# Side-chain replacements in a minibinder against a bacterial polymer-forming cytoskeletal protein

Target, a polymer-forming cytoskeletal protein from candidate-phyla bacteria (possibly one domain of it): MALFKKRELLAQVAHAETIVGGGVTLSGKIEAKHNIQINGTFSGEIVAEGDVIVGSDGEVNAPINAKNATIAGTVNGNVNVVNELDILSTGKIFGDISAKTLSVKSGGILSGRSIMHGKIEDQKIVKPTYETE

Starting minibinder, 91 residues: SSNELVLTLPADDYSLEEVRRVVERAIREGRNVLFRLVDPKGHVADVFLRPAPSGRLALDEYKLYAGFDPEAPNRFRRALARRFGVEFPDQ

Predicted starting complex, target first:
Amino acid sequence: MALFKKRELLAQVAHAETIVGGGVTLSGKIEAKHNIQINGTFSGEIVAEGDVIVGSDGEVNAPINAKNATIAGTVNGNVNVVNELDILSTGKIFGDISAKTLSVKSGGILSGRSIMHGKIEDQKIVKPTYETE
Amino acid sequence: SSNELVLTLPADDYSLEEVRRVVERAIREGRNVLFRLVDPKGHVADVFLRPAPSGRLALDEYKLYAGFDPEAPNRFRRALARRFGVEFPDQ
Repeated sequence: MALFKKRELLAQVAHAETIVGGGVTLSGKIEAKHNIQINGTFSGEIVAEGDVIVGSDGEVNAPINAKNATIAGTVNGNVNVVNELDILSTGKIFGDISAKTLSVKSGGILSGRSIMHGKIEDQKIVKPTYETE
Repeated sequence: SSNELVLTLPADDYSLEEVRRVVERAIREGRNVLFRLVDPKGHVADVFLRPAPSGRLALDEYKLYAGFDPEAPNRFRRALARRFGVEFPDQ
């Protein structure tokens, strides 16, 4: 299976039990065992055991700790995820990130350091290869 | 899939001429390209390119996997832009 096709097939819409709606301005600390979606302005701290989604109109002025994160809006703060961080074409992160996998779509902005954590099984050194297809 | 080219390269010692051939072929044939960079410890970074209306290739997405040094794929992306005219919107 080609990696281009696999990428496209894995796109998902997350369900969130905690939503900060568009036009809302909220400050504080969100701690949740489930998914969080931010479509408004939030300041403070976000800690989720699930996924965090920052919608295209969302603005987060807070550190984010999550299992996975998808960023289509703006984050001013560090983003620490256990697994995957996905910065979409409209997404902007101003801060350092820590993730097992980082994906950045064309147009996405990451201004800060990246730390890629986690283990990969031992692998042999790979020599250059060419595929005509 | 017949519409993509895949090239796996050592992250620290890749041939620019081999990269050039793949870029030029992709432009000529209207095909997507995946460059997979692999460092000596087996860490991976992927750079996905698509044909652009300009007639060049443009960045579609990049991915970094566990342990990969972000500077190596940054150097690669800069080389693609400077040497092969690959488009990187907003960068």

In the starting model, the binder's fourth strand paired with the target's strand at Leu102 to Val104, with backbone hydrogen bonds extending to target Lys100 and Ser106. The binder's first strand lay along the target's C-terminal tail, near Pro128 to Glu131. All structures and binding outcomes here came from prediction, and none was measured.

Each mutant was compared with the parent sequence, meaning the best design up to that point. Replaced residues always belong to the binder.

## The first strand and the loop after the fourth strand

Predicted binding of the first mutant, given histidine in place of Leu5, leucine in place of Pro10 and serine in place of Pro40, dropped sharply. No reliable complex was obtained. In the parent, Pro10 had rested on target Pro128, while Leu5 grazed target Glu131 and Thr132 and Pro40 grazed target Ile125. The three effects could not be separated.

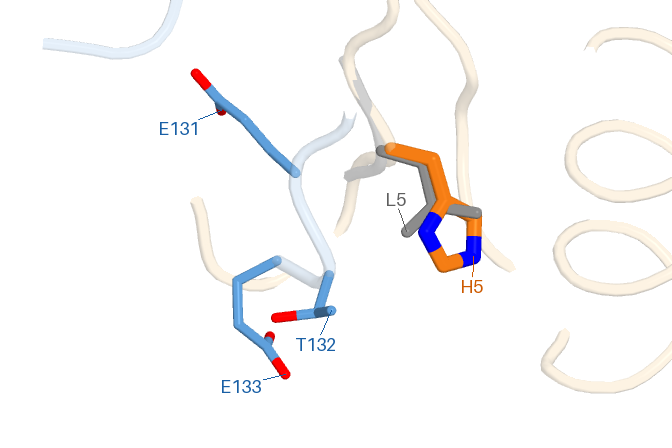
Histidine (orange) in place of Leu5 (gray) near target Glu131, Thr132 and Glu133 (blue), with the mutant laid onto the parent's pose. These views use one predicted model apiece and draw its polar contacts as dashes; the text counts only contacts that most of the models share.

Introducing aspartate in place of Ser1, lysine in place of Glu4 and phenylalanine in place of Tyr65 gave a decline in predicted binding. The binder could not be placed with confidence. Ser1 and Glu4 had only brushed target Glu133, and Tyr65 had packed against target Thr101. Phenylalanine keeps the ring and lacks only the hydroxyl, so these contacts offered no clear explanation.

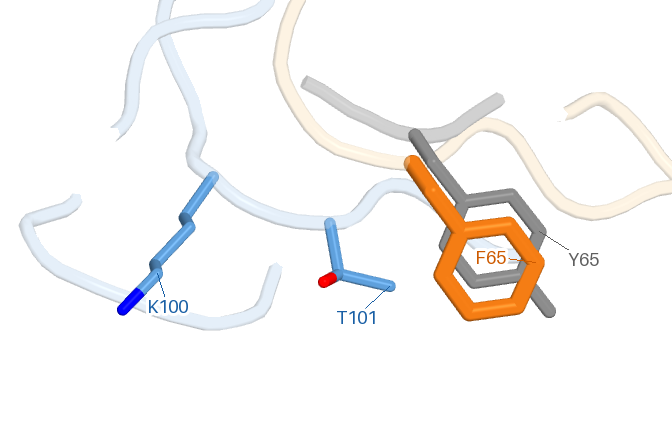
Phenylalanine in place of Tyr65, with target Lys100 and Thr101.

Aspartate in place of Glu4, with glutamine in place of Ala66, was expected to lower affinity greatly. The binding mode became uncertain. Glu4 was peripheral, whereas Ala66 had formed a backbone hydrogen bond with target Lys100 and sat against target Gly118. Glutamine may have been too large for that close approach, although it was not tested alone.

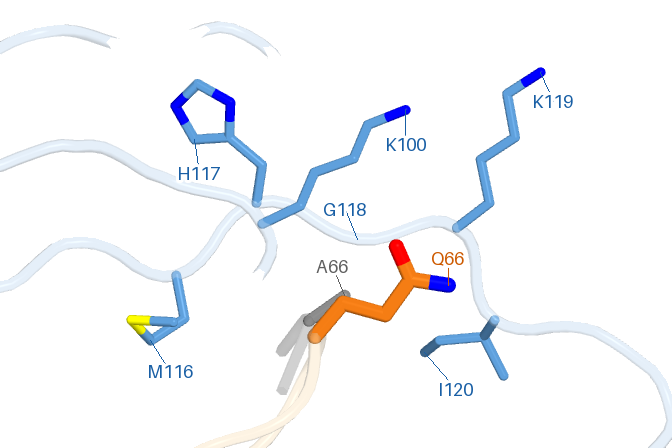
Glutamine in place of Ala66, with target Lys100 and Met116 to Ile120.

## Around the target's Ser106 loop

The binder bearing proline in place of Ser2 and leucine in place of Pro89 outperformed the parent sequence in predicted binding. Position 2 remained at the fringe of target Glu133. Leu89 packed against target Ser106 and Gly107, which proline had scarcely reached. The longer nonpolar side chain plausibly helped, but its share was not isolated. Both replacements were carried forward.

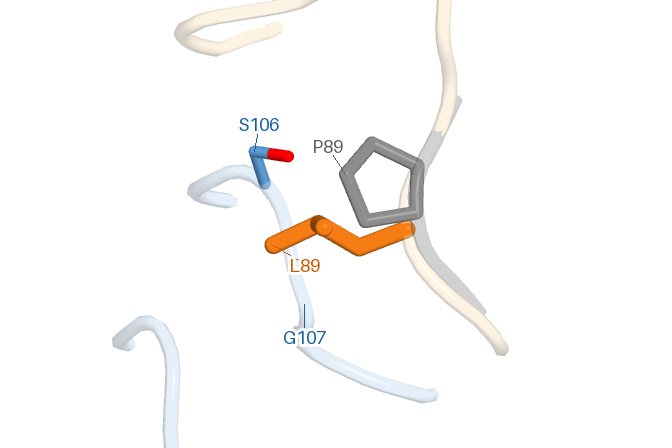
Leucine in place of Pro89, with target Ser106 and Gly107.

Modelled binding, given leucine in place of Asp60, fell steeply. No dependable pose emerged. Asp60 had made a backbone hydrogen bond with target Ser106 and a salt bridge with target Arg7. Leucine cannot supply that charge, a likely reason for the loss.

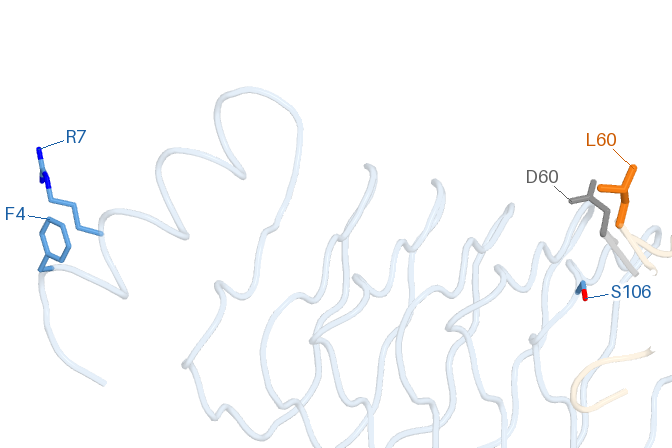
Leucine in place of Asp60, with target Phe4, Arg7 and Ser106.

Introducing valine in place of Arg25, valine in place of Leu59 and tyrosine in place of Phe68 produced a large decline in computed binding. The complex was poorly defined. Arg25 had held no stable target contact in this parent, and Phe68 had only skimmed target Met116. Leu59 had both packed on target Ser106 and hydrogen-bonded to it through the backbone, making the shorter valine a possible cause.

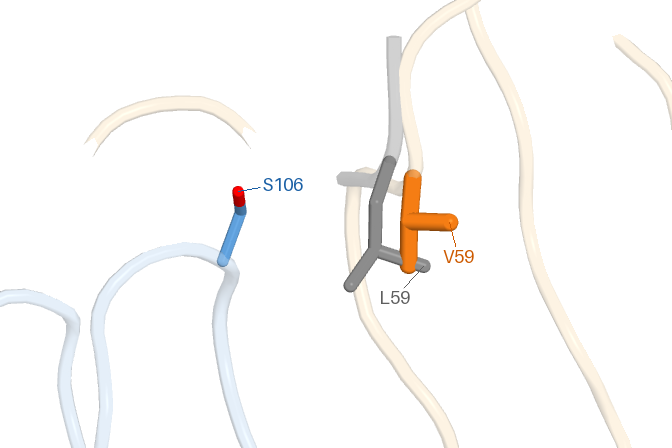
Valine in place of Leu59, with target Ser106.

## The first strand and the edges of the strand pairing

Serine in place of Pro10 was expected to raise affinity greatly. Neither residue contacted the target steadily in this comparison, but the surrounding interface changed. Binder Val6 gained packing on target Pro128, binder Val44 met target Ile125, and binder Arg36 hydrogen-bonded to the backbone of target Val126. Val6 lost its backbone bond with target Glu131, and Leu89 its packing on target Ser106.

Proline restricts the backbone and lacks an amide hydrogen, so serine may have let the first strand settle differently and accommodate the target's tail. Ser10 joined the parent sequence.

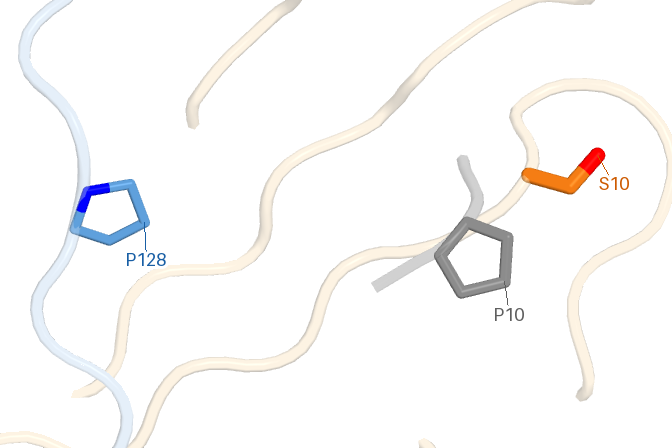
Serine in place of Pro10, with target Pro128.

The binder bearing leucine in place of Asp60, now alongside Ser10, underperformed the parent sequence in predicted binding. The backbone bond with target Ser106 survived, but the salt bridge with target Arg7 and packing on target Phe4 disappeared. Binder Arg25 also left target Glu133. Both tests thus suggested that the acidic side chain mattered beyond strand pairing.

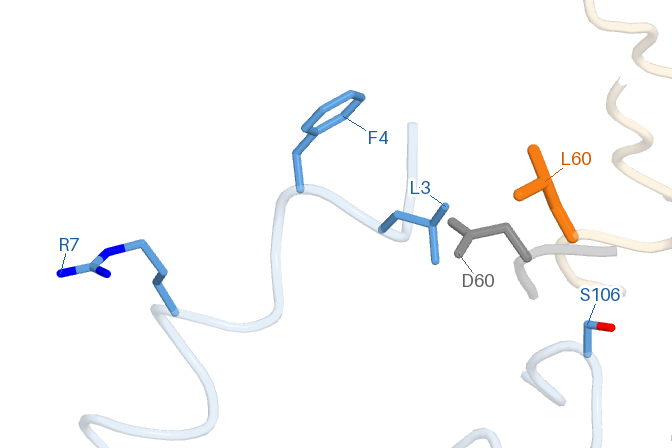
Leucine in place of Asp60, with target Leu3, Phe4, Arg7 and Ser106.

Predicted binding, given tyrosine in place of Phe68 and threonine in place of Pro70, dropped heavily. Position 68 stayed marginal to target Met116, while Thr70 lost most of proline's packing on target Ser114. Binder Tyr65 and Ala66 also lost contact with target Ile125 and Lys119, respectively, and binder Arg25 left target Glu133.

A new salt bridge between binder Arg50 and target Glu8, and packing of binder Leu59 and Leu89 on target Ser106, apparently did not compensate. Either replacement may have disturbed the neighboring binder loop.

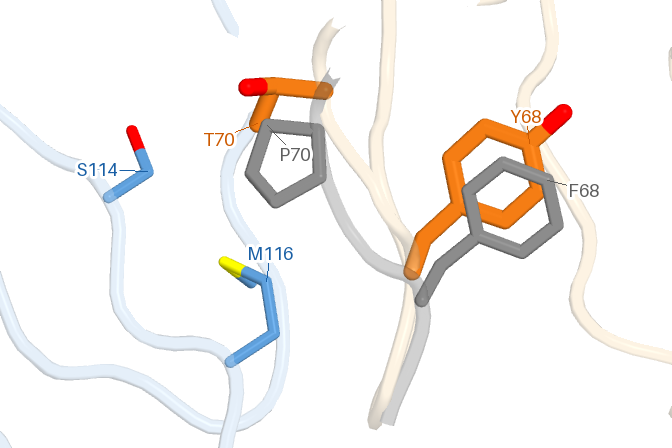
Threonine in place of Pro70 and tyrosine in place of Phe68, with target Ser114 and Met116.

## The binder's N-terminus and the target's tail

Introducing phenylalanine in place of Leu5 and isoleucine in place of Leu49 led to a steep decline in modelled binding. No trustworthy arrangement was found. The two strand leucines had made only glancing contact with target Glu131 and Phe4, respectively, which did not explain so large an effect.

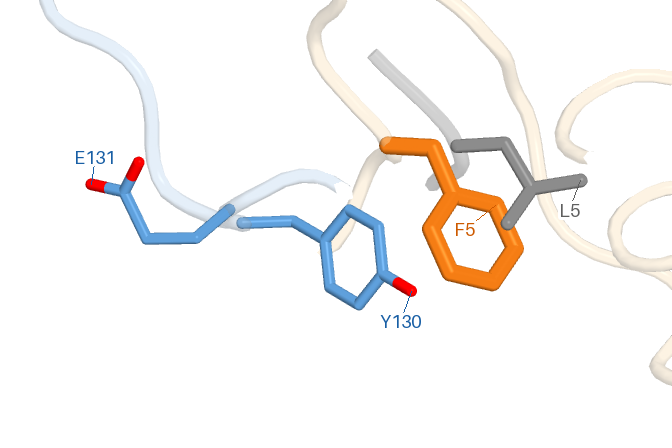
Phenylalanine in place of Leu5, with target Tyr130 and Glu131.

Tyrosine in place of Pro2, with aspartate in place of Lys41, was expected to lower affinity substantially. Tyr2 packed on target Glu133, where proline had only brushed Glu131, and position 41 remained barely in reach of target Ile120. The pose shifted: binder Val22 met target Tyr130, but binder Val6, Arg25 and Arg36 lost their respective contacts with target Pro128, Glu133 and Val126. The added packing seemed to come at the expense of the existing hold on the tail.

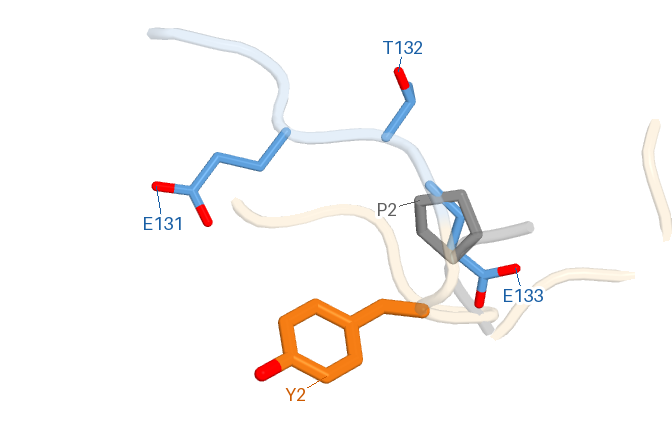
Tyrosine in place of Pro2, with target Glu131, Thr132 and Glu133.

The binder bearing methionine in place of Glu4, glutamate in place of Leu16 and leucine in place of Pro73 outperformed the parent sequence in predicted binding. Glu4 had packed on target Phe4, whereas Met4 lay loosely beside target Thr129 to Glu131. Helix positions 16 and 73 had no persistent target contact before or after. The contacts therefore did not account for the gain, and all three replacements were retained.

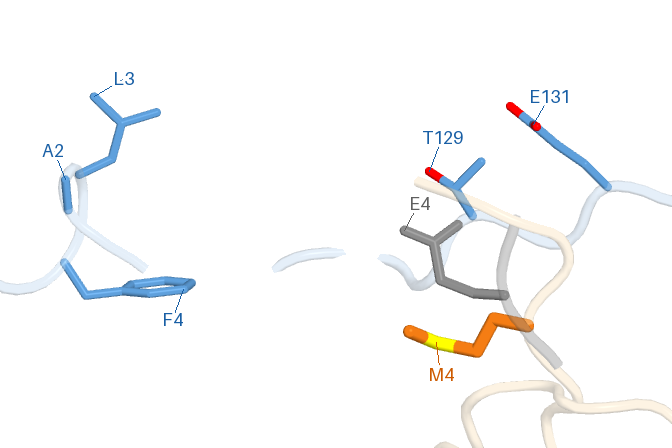
Methionine in place of Glu4, with target Ala2, Leu3, Phe4, Thr129 and Glu131.

Computed binding, given leucine in place of Arg36, fell markedly. Leucine packed against target Val126 but could not reproduce arginine's hydrogen bond to its backbone, and binder Val6 lost packing on target Tyr130. Despite its nonpolar side chain, Val126 appeared to need a polar partner here.

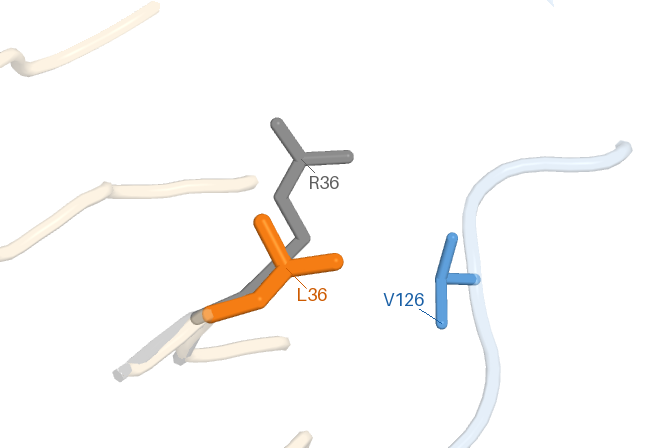
Leucine in place of Arg36, with target Val126 and the parent binder laid onto the mutant's pose.

## The fourth strand and its flanking residues

Introducing asparagine in place of Lys63 gave a large decline in predicted binding. Asn63 kept the packing on target Ser103 and added a hydrogen bond to it, as did binder Glu61. Glu61 also moved away from the like charge of target Asp86, while binder Ala66 lost packing on target Lys119. These mostly favorable changes did not explain the result. Lysine's charge, or its better suitability for a strand, may have mattered.

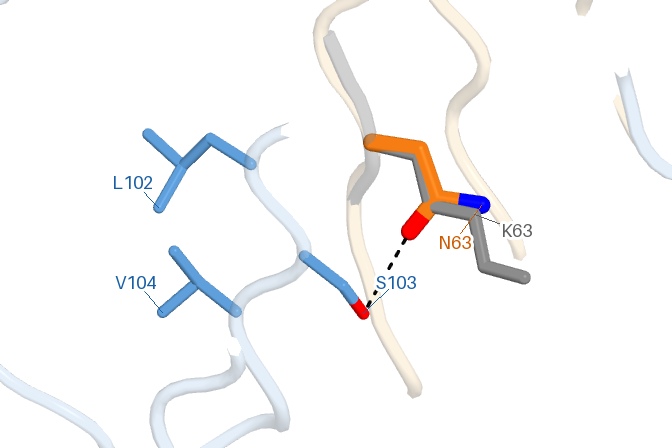
Asparagine in place of Lys63, with target Leu102, Ser103 and Val104.

Arginine in place of both Lys63 and Leu64 was expected to lower affinity severely. The prediction settled on no credible pose. Lys63 had lain against target Ser103, and Leu64 had paired with the backbone of target Leu102 while packing on Leu102 and Met116. A charge in that hydrophobic patch was the likelier cause, though the replacements were not separated.

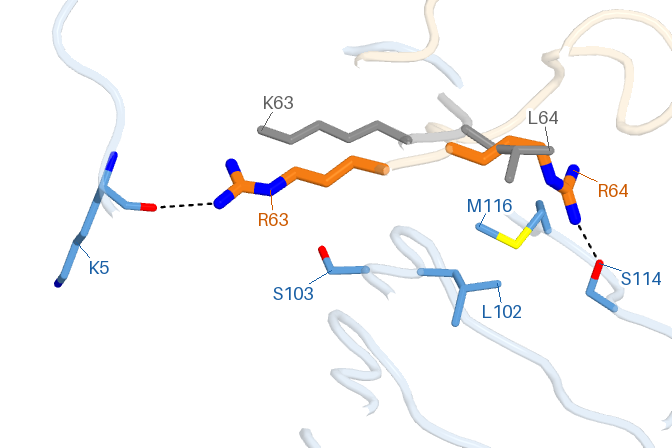
Arginine in place of Leu64 and Lys63, with target Lys5, Leu102, Ser103, Ser114 and Met116.

The binder bearing serine in place of Tyr65 fell far short of the parent sequence in modelled binding. Its position on the target became unclear. Tyr65 had packed against target Thr101, Gln123 and Ile125, linking the paired strand to the tail. Serine was probably too small to span them.

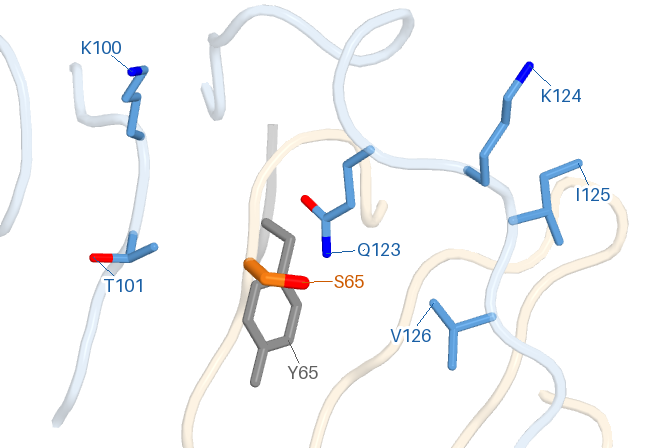
Serine in place of Tyr65, with target Lys100, Thr101 and Gln123 to Val126.

Predicted binding, given leucine in place of Asn3 and methionine in place of Leu59, dropped sharply. Position 3 made no lasting target contact in either form. Met59 kept the backbone hydrogen bond to target Ser106 but lost leucine's packing there. Together with the earlier valine mutant, this suggested a preference for leucine's shape, although neither replacement at position 59 was made alone.

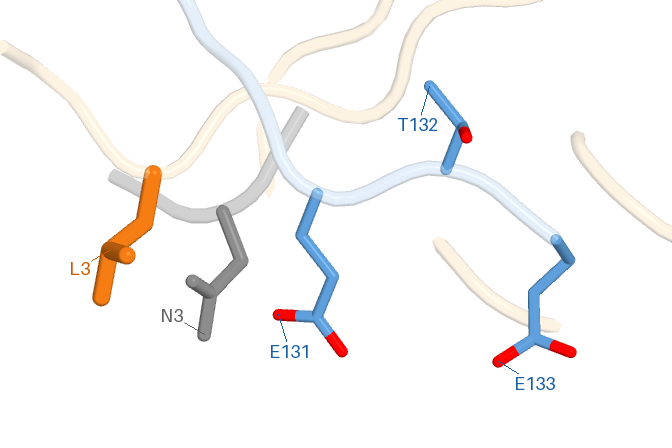
Leucine in place of Asn3, with target Glu131, Thr132 and Glu133.

## The assembled interface

The best design carried Pro2, Met4, Ser10, Glu16, Leu73 and Leu89. It was predicted to bind far better than the starting design, with a confidently modelled interface.

Final sequence: SPNMLVLTLSADDYSEEEVRRVVERAIREGRNVLFRLVDPKGHVADVFLRPAPSGRLALDEYKLYAGFDPEALNRFRRALARRFGVEFLDQ

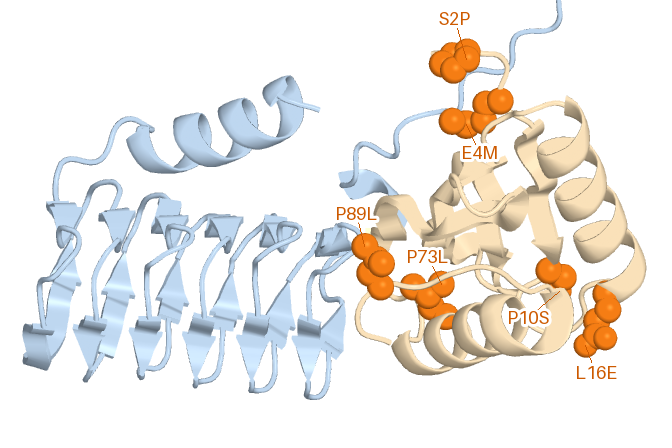
The final complex, with the target in pale blue, the binder in pale orange and side chains that differ from the start as orange spheres.

The predictions favored backbone pairing of binder residues 59 to 66 along target Lys100 to Ser106. Single replacements supported an acidic residue at binder position 60, lysine over asparagine at 63 and a large aromatic side chain at 65. Combined mutants pointed less firmly to leucine at 59, a hydrophobic residue at 64 against target Leu102 and Met116, a small one at 66, and proline at 70.

Along the target's tail, the models favored a long hydrogen-bond donor at binder position 36 for the Val126 backbone. Nonpolar binder residues Val6 and Leu34 covered target Pro128, and Val44 covered target Ile125. Serine was preferred to proline at binder position 10, apparently through an indirect effect.

The predictions argued against exchanging the polar interactions of binder Arg36 or Asp60 for leucine, shrinking Tyr65, or placing charge at position 64. An added contact was no guarantee of better predicted binding, particularly when the hold on the target's tail loosened.